Side-chain changes in a minibinder against a Pirellulaceae response regulator

The starting design was a 63-residue helical minibinder, modelled against a two-component response regulator protein from Pirellulaceae.

Target sequence: MQSLHVLVIEDDVDFANTLEMTLRASHHHVTVTHNWLSVMAKLRTDDFDLIVADVETPTGNGLTALEFLNQDDAVAKIEKVFVTGRDDAETMRRCREMNAAYLHKTPRVFAELDEFVRSICNTPARVHA

Starting binder: QSFALAYKIFRNFGPDELAQAVKVLEKLLFEGEGEISDIDNLDLSDKNKEKVKDFYRKMKAAQ

The predicted pose of the binder on its target:
């Protein structure tokens, strides 16, 4: 039973709470943030295995923010999944280029996130880090 | 964009300095609480206090 330290960035408080509850039900440690300034601060104080990020927020574009943050190799190595209402080719391309997973916001997204996180826990190369 | 500016301005802040700056900026920018002078109460050098104020002013000007 692998527990991950997960950093969530989601502007919508109710959606963020549901993401948090889903991950905690699978015994992960979750830190929730609502803006990209808080993410920058948390990444300097704590270690994380996974970032769960929204692309569209009133406070900034999550792809752009993580593209900048990935200039730090310690951040670049952290597994990333974008959970977004966007389904355009540009968004998907940018996720692929940073080696981030992409999940579309549908009613099934919480189950899909849990399945994705479980797949990370079962990958030997990821576990040793 | 505003995150790129934050990344550049705060690049050399230590973890505690950045946490203090972000906490007050969250109140000033996203909660509509406090005053720019609250930055003077942070445990930061005068130079770093001015960087926090500079970021705040630029964000307010962009509104």
């Amino acid at each position: 039973m692998q527990s991950l330290h997960v950093l969530v960035i989601e502007d919508d408080v109710d959606f963020a709470n549901t993401l948090e509850m889903t991950l905690r039900a699978s015994h992960h440690h979750v830190t929730v943030t609502h803006n990209w300034l808080s993410v920058m601060a948390k990444l300097r104080t704590d270690d994380f295995d996974l970032i769960v990020a929204d692309v569209e927020t009133p406070t900034g574009n999550g792809l752009t923010a993580l593209e900048f943050l990935n200039q730090d190799d310690a951040v670049a190595k952290i597994e990333k999944v974008f959970v977004t209402g966007r389904d355009d080719a540009e968004t998907m391309r940018r996720c692929r280029e940073m080696n981030a997973a992409y999940l579309h916001k549908t009613p099934r997204v919480f189950a899909e996130l849990d399945e994705f996180v479980r797949s990370i826990c079962n990958t030997p190369a990821r576990v040793h880090a | 964009q505003s995150f790129a500016l934050a990344y550049k301005i705060f690049r050399n802040f230590g973890p505690d300095e950045l946490a203090q700056a972000v906490k007050v900026l969250e109140k000033l920018l996203f909660e509509g609480e406090g005053e720019i002078s609250d930055i003077d109460n942070l445990d930061l050098s005068d130079k770093n206090k001015e960087k926090v104020k500079d970021f705040y002013r630029k964000m307010k000007a962009a509104q």

The binder sat mainly on its first two helices. From helix 1, Phe3, Ala4, Tyr7 and Phe10 covered a hydrophobic patch formed by the target's Trp36, Met40, Ala65, Phe68 and Leu69. From helix 2, Leu18, Val22 and Phe30 lay along the target helix bearing Leu37, Ala41 and Arg44, while Glu26 supplied hydrogen bonds.

All structures and binding outcomes here were computed, and none was measured. Each mutant was built on the best design so far, called the template, and compared with it. Changes are always in the binder, and the residues they contact are the target's.

1. Glu26Gln changed a helix 2 residue that hydrogen-bonded to the target's Asn35 and Ser38. The computed result was weaker binding. No reliable pose emerged, and the change was dropped. Glutamine has nearly the same shape but no charge, so the carboxylate may have been the better acceptor for these polar partners.

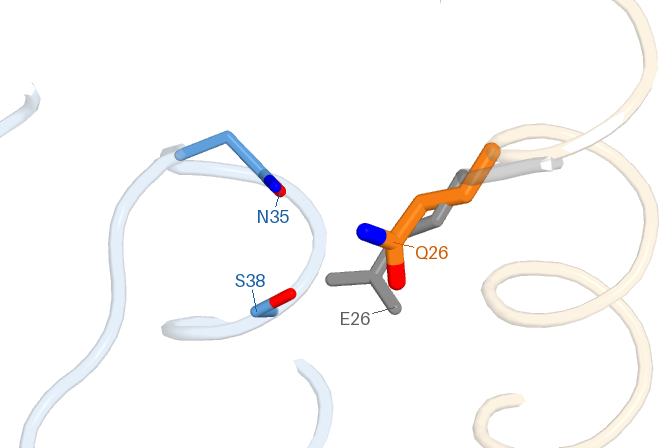
Glu26Gln beside the target's Asn35 and Ser38, with the old side chain gray, the new one orange and target residues blue. The close-ups each come from a single predicted structure, whose polar contacts are dashed; the text counts only contacts that most of the models share.

2. Leu28Met altered a helix 2 position with no steady target contact. For this mutant, the interface was predicted to bind about the same. Methionine made no steady contact either, as might be expected of a conservative swap away from the interface. The template kept leucine.

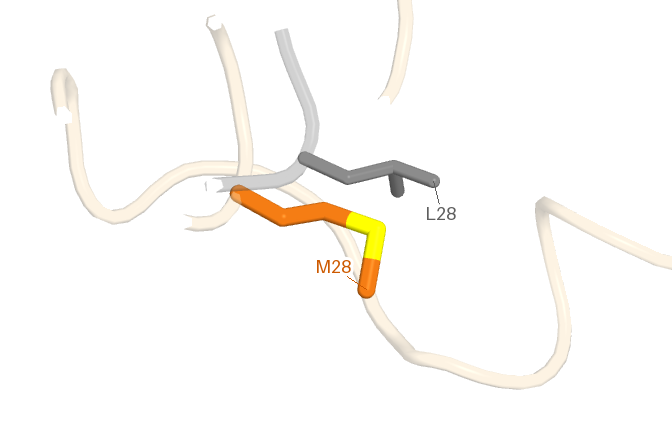
Leu28Met, with no target residue near enough to draw.

3. Phe3Tyr added a hydroxyl to the helix 1 ring that nestled among the target's Trp36, Met40, Ala65, Phe68 and Leu69. Once it was introduced, the design became a weaker predicted binder. It could not be placed confidently and was set aside. Burying a hydroxyl without a partner is costly, which may have been the trouble in this greasy pocket.

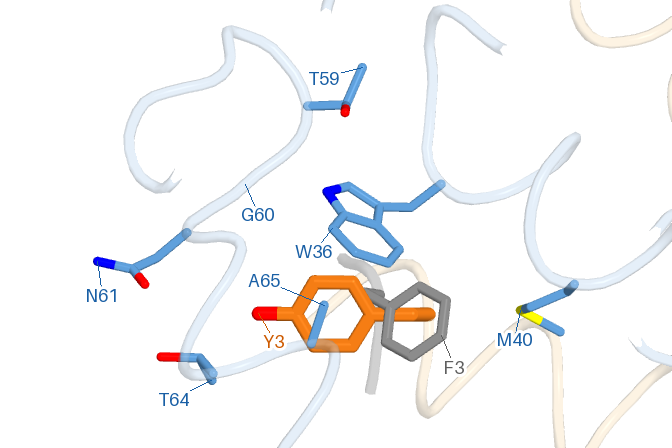
Phe3Tyr with the target's Trp36, Met40, Thr64 and Ala65.

4. Gln1Val/Tyr7Trp/Arg11Leu changed the N-terminus and two helix 1 positions. Gln1 had rested on the target's Thr64 and Tyr7 on Leu69, while Arg11 grazed Arg44. Predicted binding afterwards was weaker. The pose was uncertain, so no single change could be blamed, but added hydrophobicity was evidently not enough. None was kept.

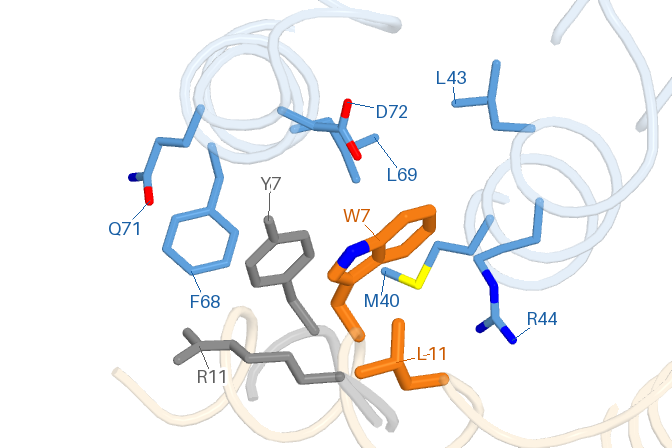
Tyr7Trp and Arg11Leu near the target's Met40, Arg44, Phe68 and Leu69.

5. Phe55Tyr added a hydroxyl to a helix 4 ring lying against the target's Leu37. Our calculations indicated that it strongly favored complex formation, and it became the template. Tyr55 still lay against Leu37, so the contacts did not explain the gain. Perhaps this position left the hydroxyl room to reach water or to steady the binder's own fold.

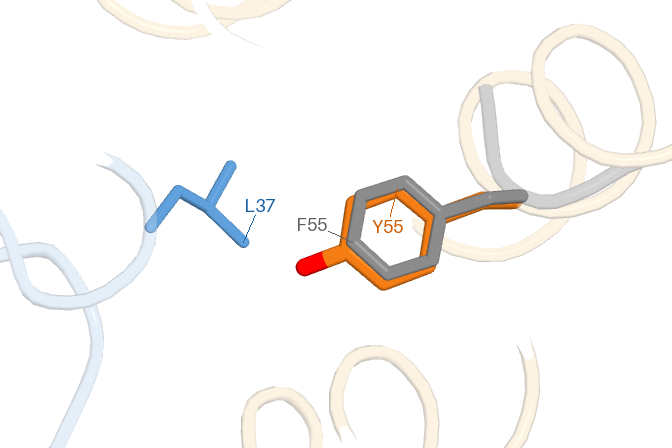
Phe55Tyr next to the target's Leu37.

6. Phe10Leu shrank a helix 1 residue that leaned on the target's Met40 and made a backbone hydrogen bond to Arg44. Tighter binding was computed, and the change was carried forward. Leu10 kept the Met40 contact without the hydrogen bond. A smaller side chain that was still hydrophobic may have let the helix settle more comfortably.

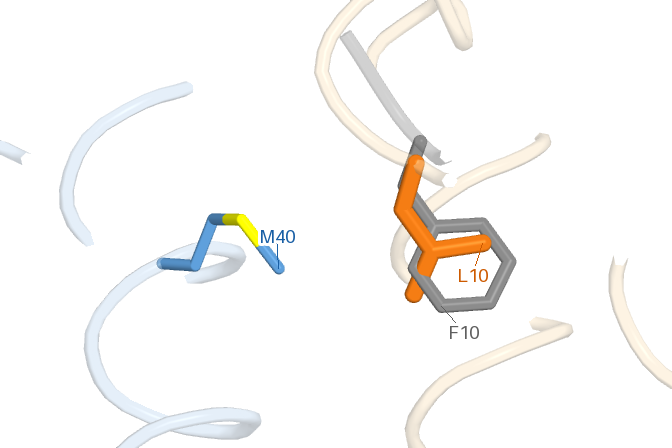
Phe10Leu against the target's Met40.

7. Tyr7Leu/Phe13Ala/Val22Trp involved three interface residues. Tyr7 had covered the target's Phe68 and Leu69, the backbone of loop residue Phe13 bonded to Arg44, and Val22 in helix 2 met Leu37 and Ala41. This mutant's interface was predicted to bind far worse. It had no dependable pose and was discarded. Tryptophan could have crowded the space valine filled, though losing either aromatic ring might also have mattered.

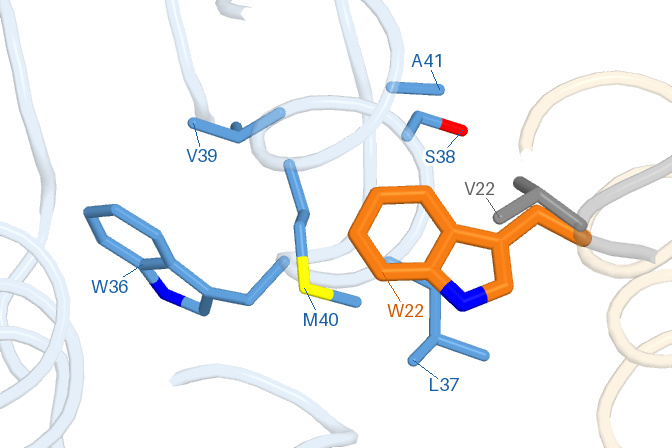
Val22Trp laid onto the earlier pose, near the target's Leu37, Ser38, Met40 and Ala41.

8. Leu10Ser put a small polar residue where leucine had touched the target's Met40. With it, the design became a much weaker predicted binder, so leucine stayed. Ser10 still reached Met40 and restored the backbone bond to Arg44, but the surrounding contacts shifted. The binder's Ala6 and Ile9 now met Leu37 and Tyr7 met Met40, while Ala4 left Phe68, Leu18 left Met40, and Arg11 lost a backbone bond to Arg44. Position 10 seemed to need moderate hydrophobic bulk to seat the helix.

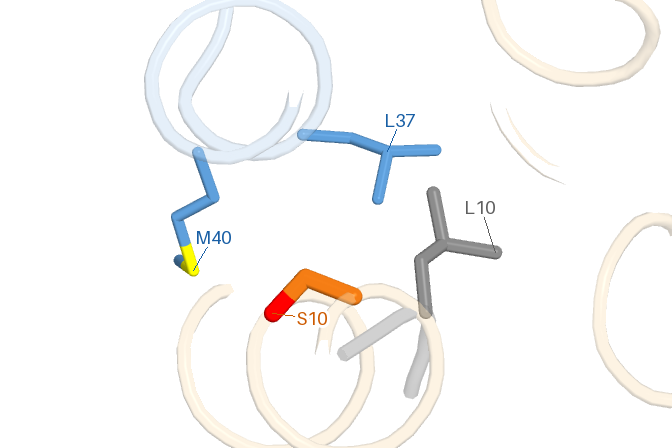
Leu10Ser with the target's Leu37 and Met40, the old binder laid onto the new pose.

9. Ala6Gly/Phe30Leu/Tyr55Glu changed residues around the target's Leu37. Ala6 had brushed it and Met40, Phe30 lay on it and on Asn35 and Thr59, and Tyr55 also pressed against it. Modelled binding after these changes was far weaker. No convincing pose was found, and the template stood. Glycine tends to loosen helices and glutamate is a poor neighbor for leucine, but the causes could not be separated.

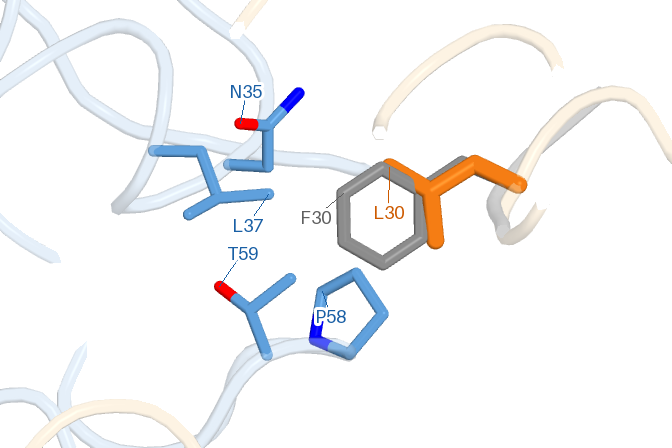
Phe30Leu near the target's Asn35, Leu37 and Thr59.

10. Phe3Met/Tyr7Asn/Asn12His replaced the ring in the target's Trp36 pocket, the ring on its Phe68 and Leu69, and a loop residue that skimmed Arg44. The calculations indicated that this strongly disfavored complex formation. The mutant lacked a trustworthy pose and was not kept. Stripping both rings from the hydrophobic patch was a plausible cause.

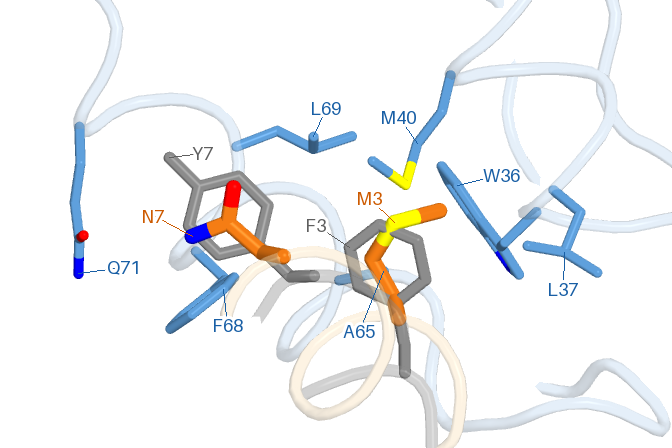
Phe3Met and Tyr7Asn with the target's Trp36, Met40, Phe68 and Leu69.

11. Asn12His/Gly14Pro/Ala19Val changed two loop residues that only grazed the target's Arg44 and a helix 2 residue with no steady contact. The calculations gave tighter binding, and all three entered the template. His12 made no steady contact, Pro14 still grazed Arg44, and Val19 lightly touched Ala41 and Thr45. The binder's Tyr7 gained Met40 and a hydrogen bond to the backbone of Phe68, while Leu10 lost Met40. Proline may have stiffened the turn, though no change was isolated. Histidine at 12 was at least tolerable here, which pointed toward the lost rings in mutant 10.

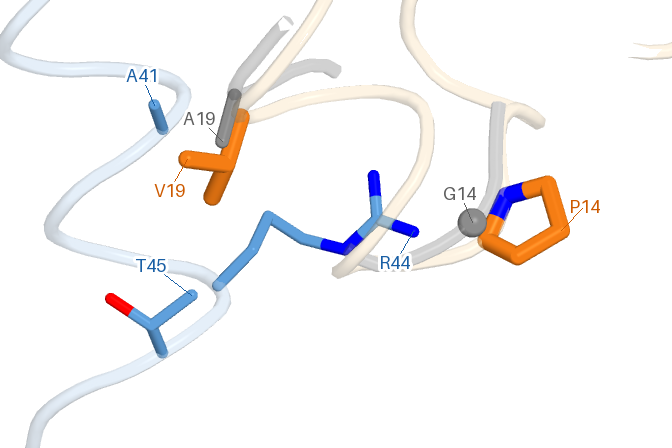
Ala19Val and Gly14Pro near the target's Ala41, Arg44 and Thr45.

12. Ala4Pro/Pro15Ala/Phe30Met altered Ala4 on the target's Phe68, Pro15 at the fringe of Arg44, and Phe30 on Asn35, Leu37 and Thr59. The resulting interface was predicted to bind better, and this became the template. Pro4 and Ala15 kept their predecessors' contacts, Met30 held Asn35 and Leu37 but not Thr59, and the binder's Phe3 lost Phe68. These contacts offered no clear explanation. Proline is often comfortable in a helix's first turn, and flexible methionine may have fitted the edge of the site well.

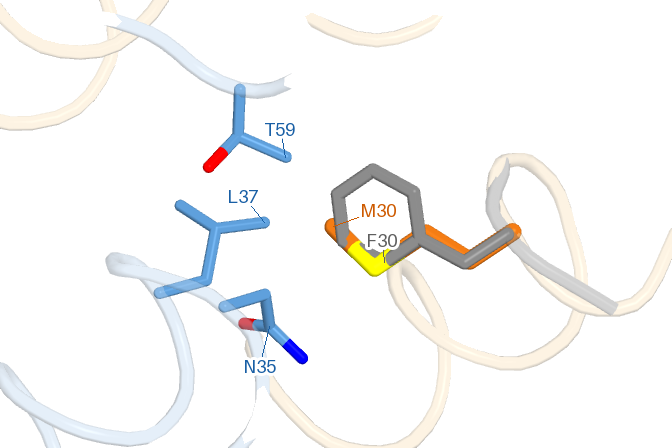
Phe30Met beside the target's Asn35, Leu37 and Thr59.

13. Leu18His put a polar ring in helix 2 where leucine had fitted against the target's Met40, Ala41 and Arg44. Once it was in, the design became a far weaker predicted binder, and the change was rejected. His18 kept Met40 and Arg44 but lost Ala41. The binder's Arg11 lost its backbone bond to Arg44, Met30 traded Leu37 for Thr59, and Glu26 regained Ser38. The spot probably favored leucine's branched, nonpolar shape.

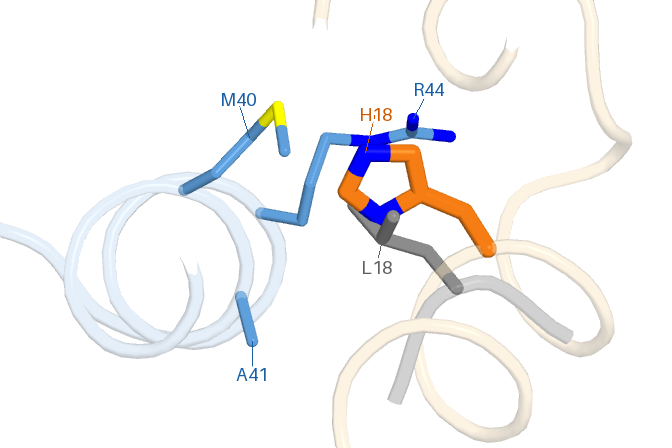
Leu18His with the target's Met40, Ala41 and Arg44.

14. Ala6Asp/Tyr7Lys/Arg11Ser reworked helix 1. Ala6 had brushed the target's Leu37 and Met40, and Arg11 bonded through its backbone to Arg44. Tyr7 had touched Met40, Phe68, Leu69 and Gln71, with a hydrogen bond to the Phe68 backbone. Binding after these changes was predicted to be much weaker. No reliable pose remained, and the template stayed. New charges facing a hydrophobic surface were a likely problem.

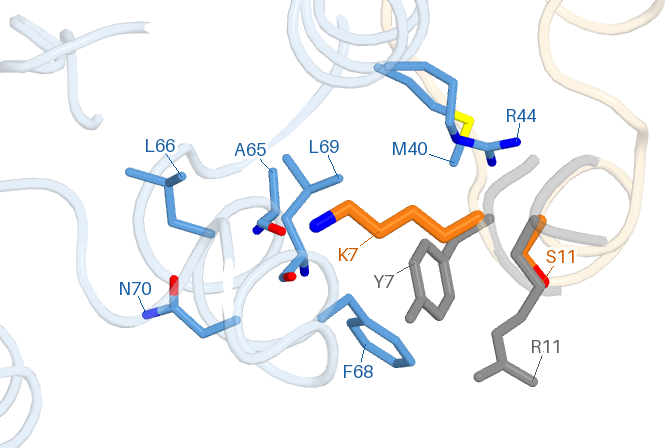
Tyr7Lys and Arg11Ser laid onto the earlier pose, near the target's Met40, Arg44, Phe68 and Leu69.

15. Phe3Leu/Phe13Tyr/Leu18Met made conservative swaps in the target's Trp36 pocket, at the loop bonded to Arg44, and over Met40 and Ala41. Our calculations indicated that they strongly disfavored complex formation, and they were dropped. All three new residues kept the old partners and the binder's Glu26 regained Ser38, but Tyr7 lost its bond to the Phe68 backbone. That hardly explained so large a loss. The same neighbors may have concealed a poorer fit.

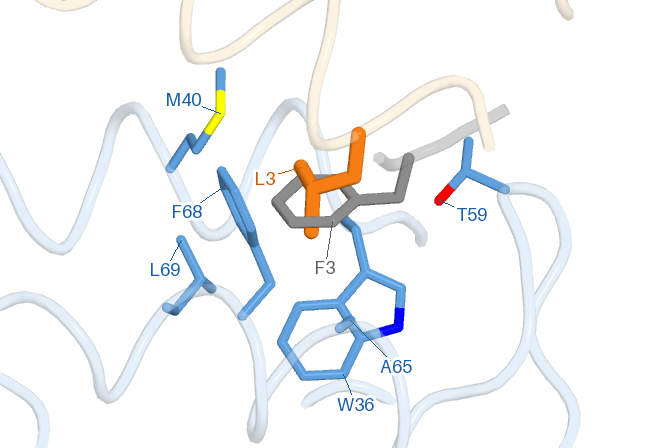
Phe3Leu among the target's Trp36, Met40, Ala65 and Leu69.

16. Gln1Leu/Leu18Phe/Glu26Tyr replaced Gln1, now resting on the target's Gly60 and bonded to the Asn61 backbone, Leu18 on Met40, Ala41 and Arg44, and Glu26, bonded to Asn35. Far weaker binding was computed. The mutant could not be positioned with confidence and was discarded. It removed polar groups from both ends of the site and may have overfilled position 18.

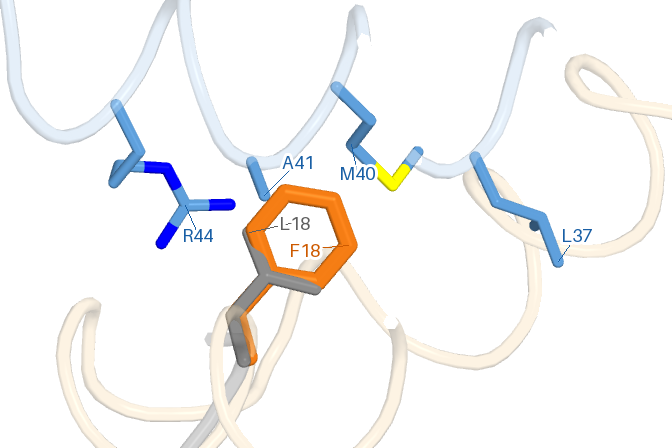
Leu18Phe laid onto the earlier pose, with the target's Leu37, Met40, Ala41 and Arg44.

17. Arg11Ser shortened a helix 1 residue whose backbone bonded to the target's Arg44. For this mutant, predicted binding was essentially unchanged, and the template kept arginine. Ser11 preserved the bond, which needed no particular side chain, while the binder's Phe3 regained Phe68 and Tyr7 lost Met40. This suggested that Ala6Asp, Tyr7Lys or both drove the loss in mutant 14.

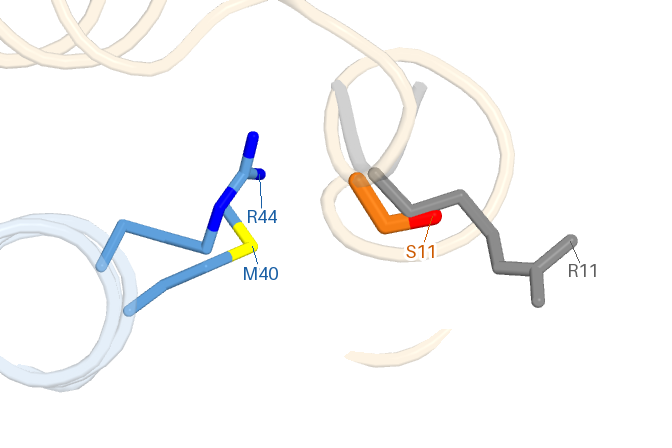
Arg11Ser near the target's Met40 and Arg44.

The best design overall was mutant 12, carrying Ala4Pro/Phe10Leu/Asn12His/Gly14Pro/Pro15Ala/Ala19Val/Phe30Met/Phe55Tyr. It had a confidently modelled interface and was predicted to bind far better than the start.

Final binder: QSFPLAYKILRHFPADELVQAVKVLEKLLMEGEGEISDIDNLDLSDKNKEKVKDYYRKMKAAQ

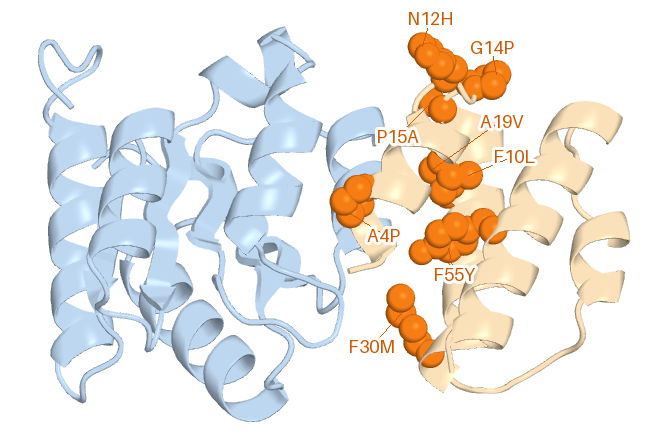
The final complex, with the target pale blue, the binder pale orange and side chains that differ from the start as orange spheres.

Against this target, the predictions favored a binder with Phe3 in the pocket of Trp36, Met40, Ala65 and Leu69, and Leu18 over Met40, Ala41 and Arg44. They also supported Tyr7 across Phe68 and Leu69 and a compact Val22 on Leu37 and Ala41, though these were only changed in combinations. Polar anchors bordered this hydrophobic core: the binder's Glu26 on Asn35, its Gln1 on the Asn61 backbone, and its backbone at 11 and 13 on Arg44. Proline at 4 and methionine at 30 were compatible with the edges of the site.

The clearest single gains were tyrosine at binder position 55 and leucine at 10, although neither was a steady contact in the final model. The predictions argued against adding polar groups at 3, 10 or 18, against neutralizing Glu26 and, less directly, against charges at 6 and 7 or large rings at 18 and 22.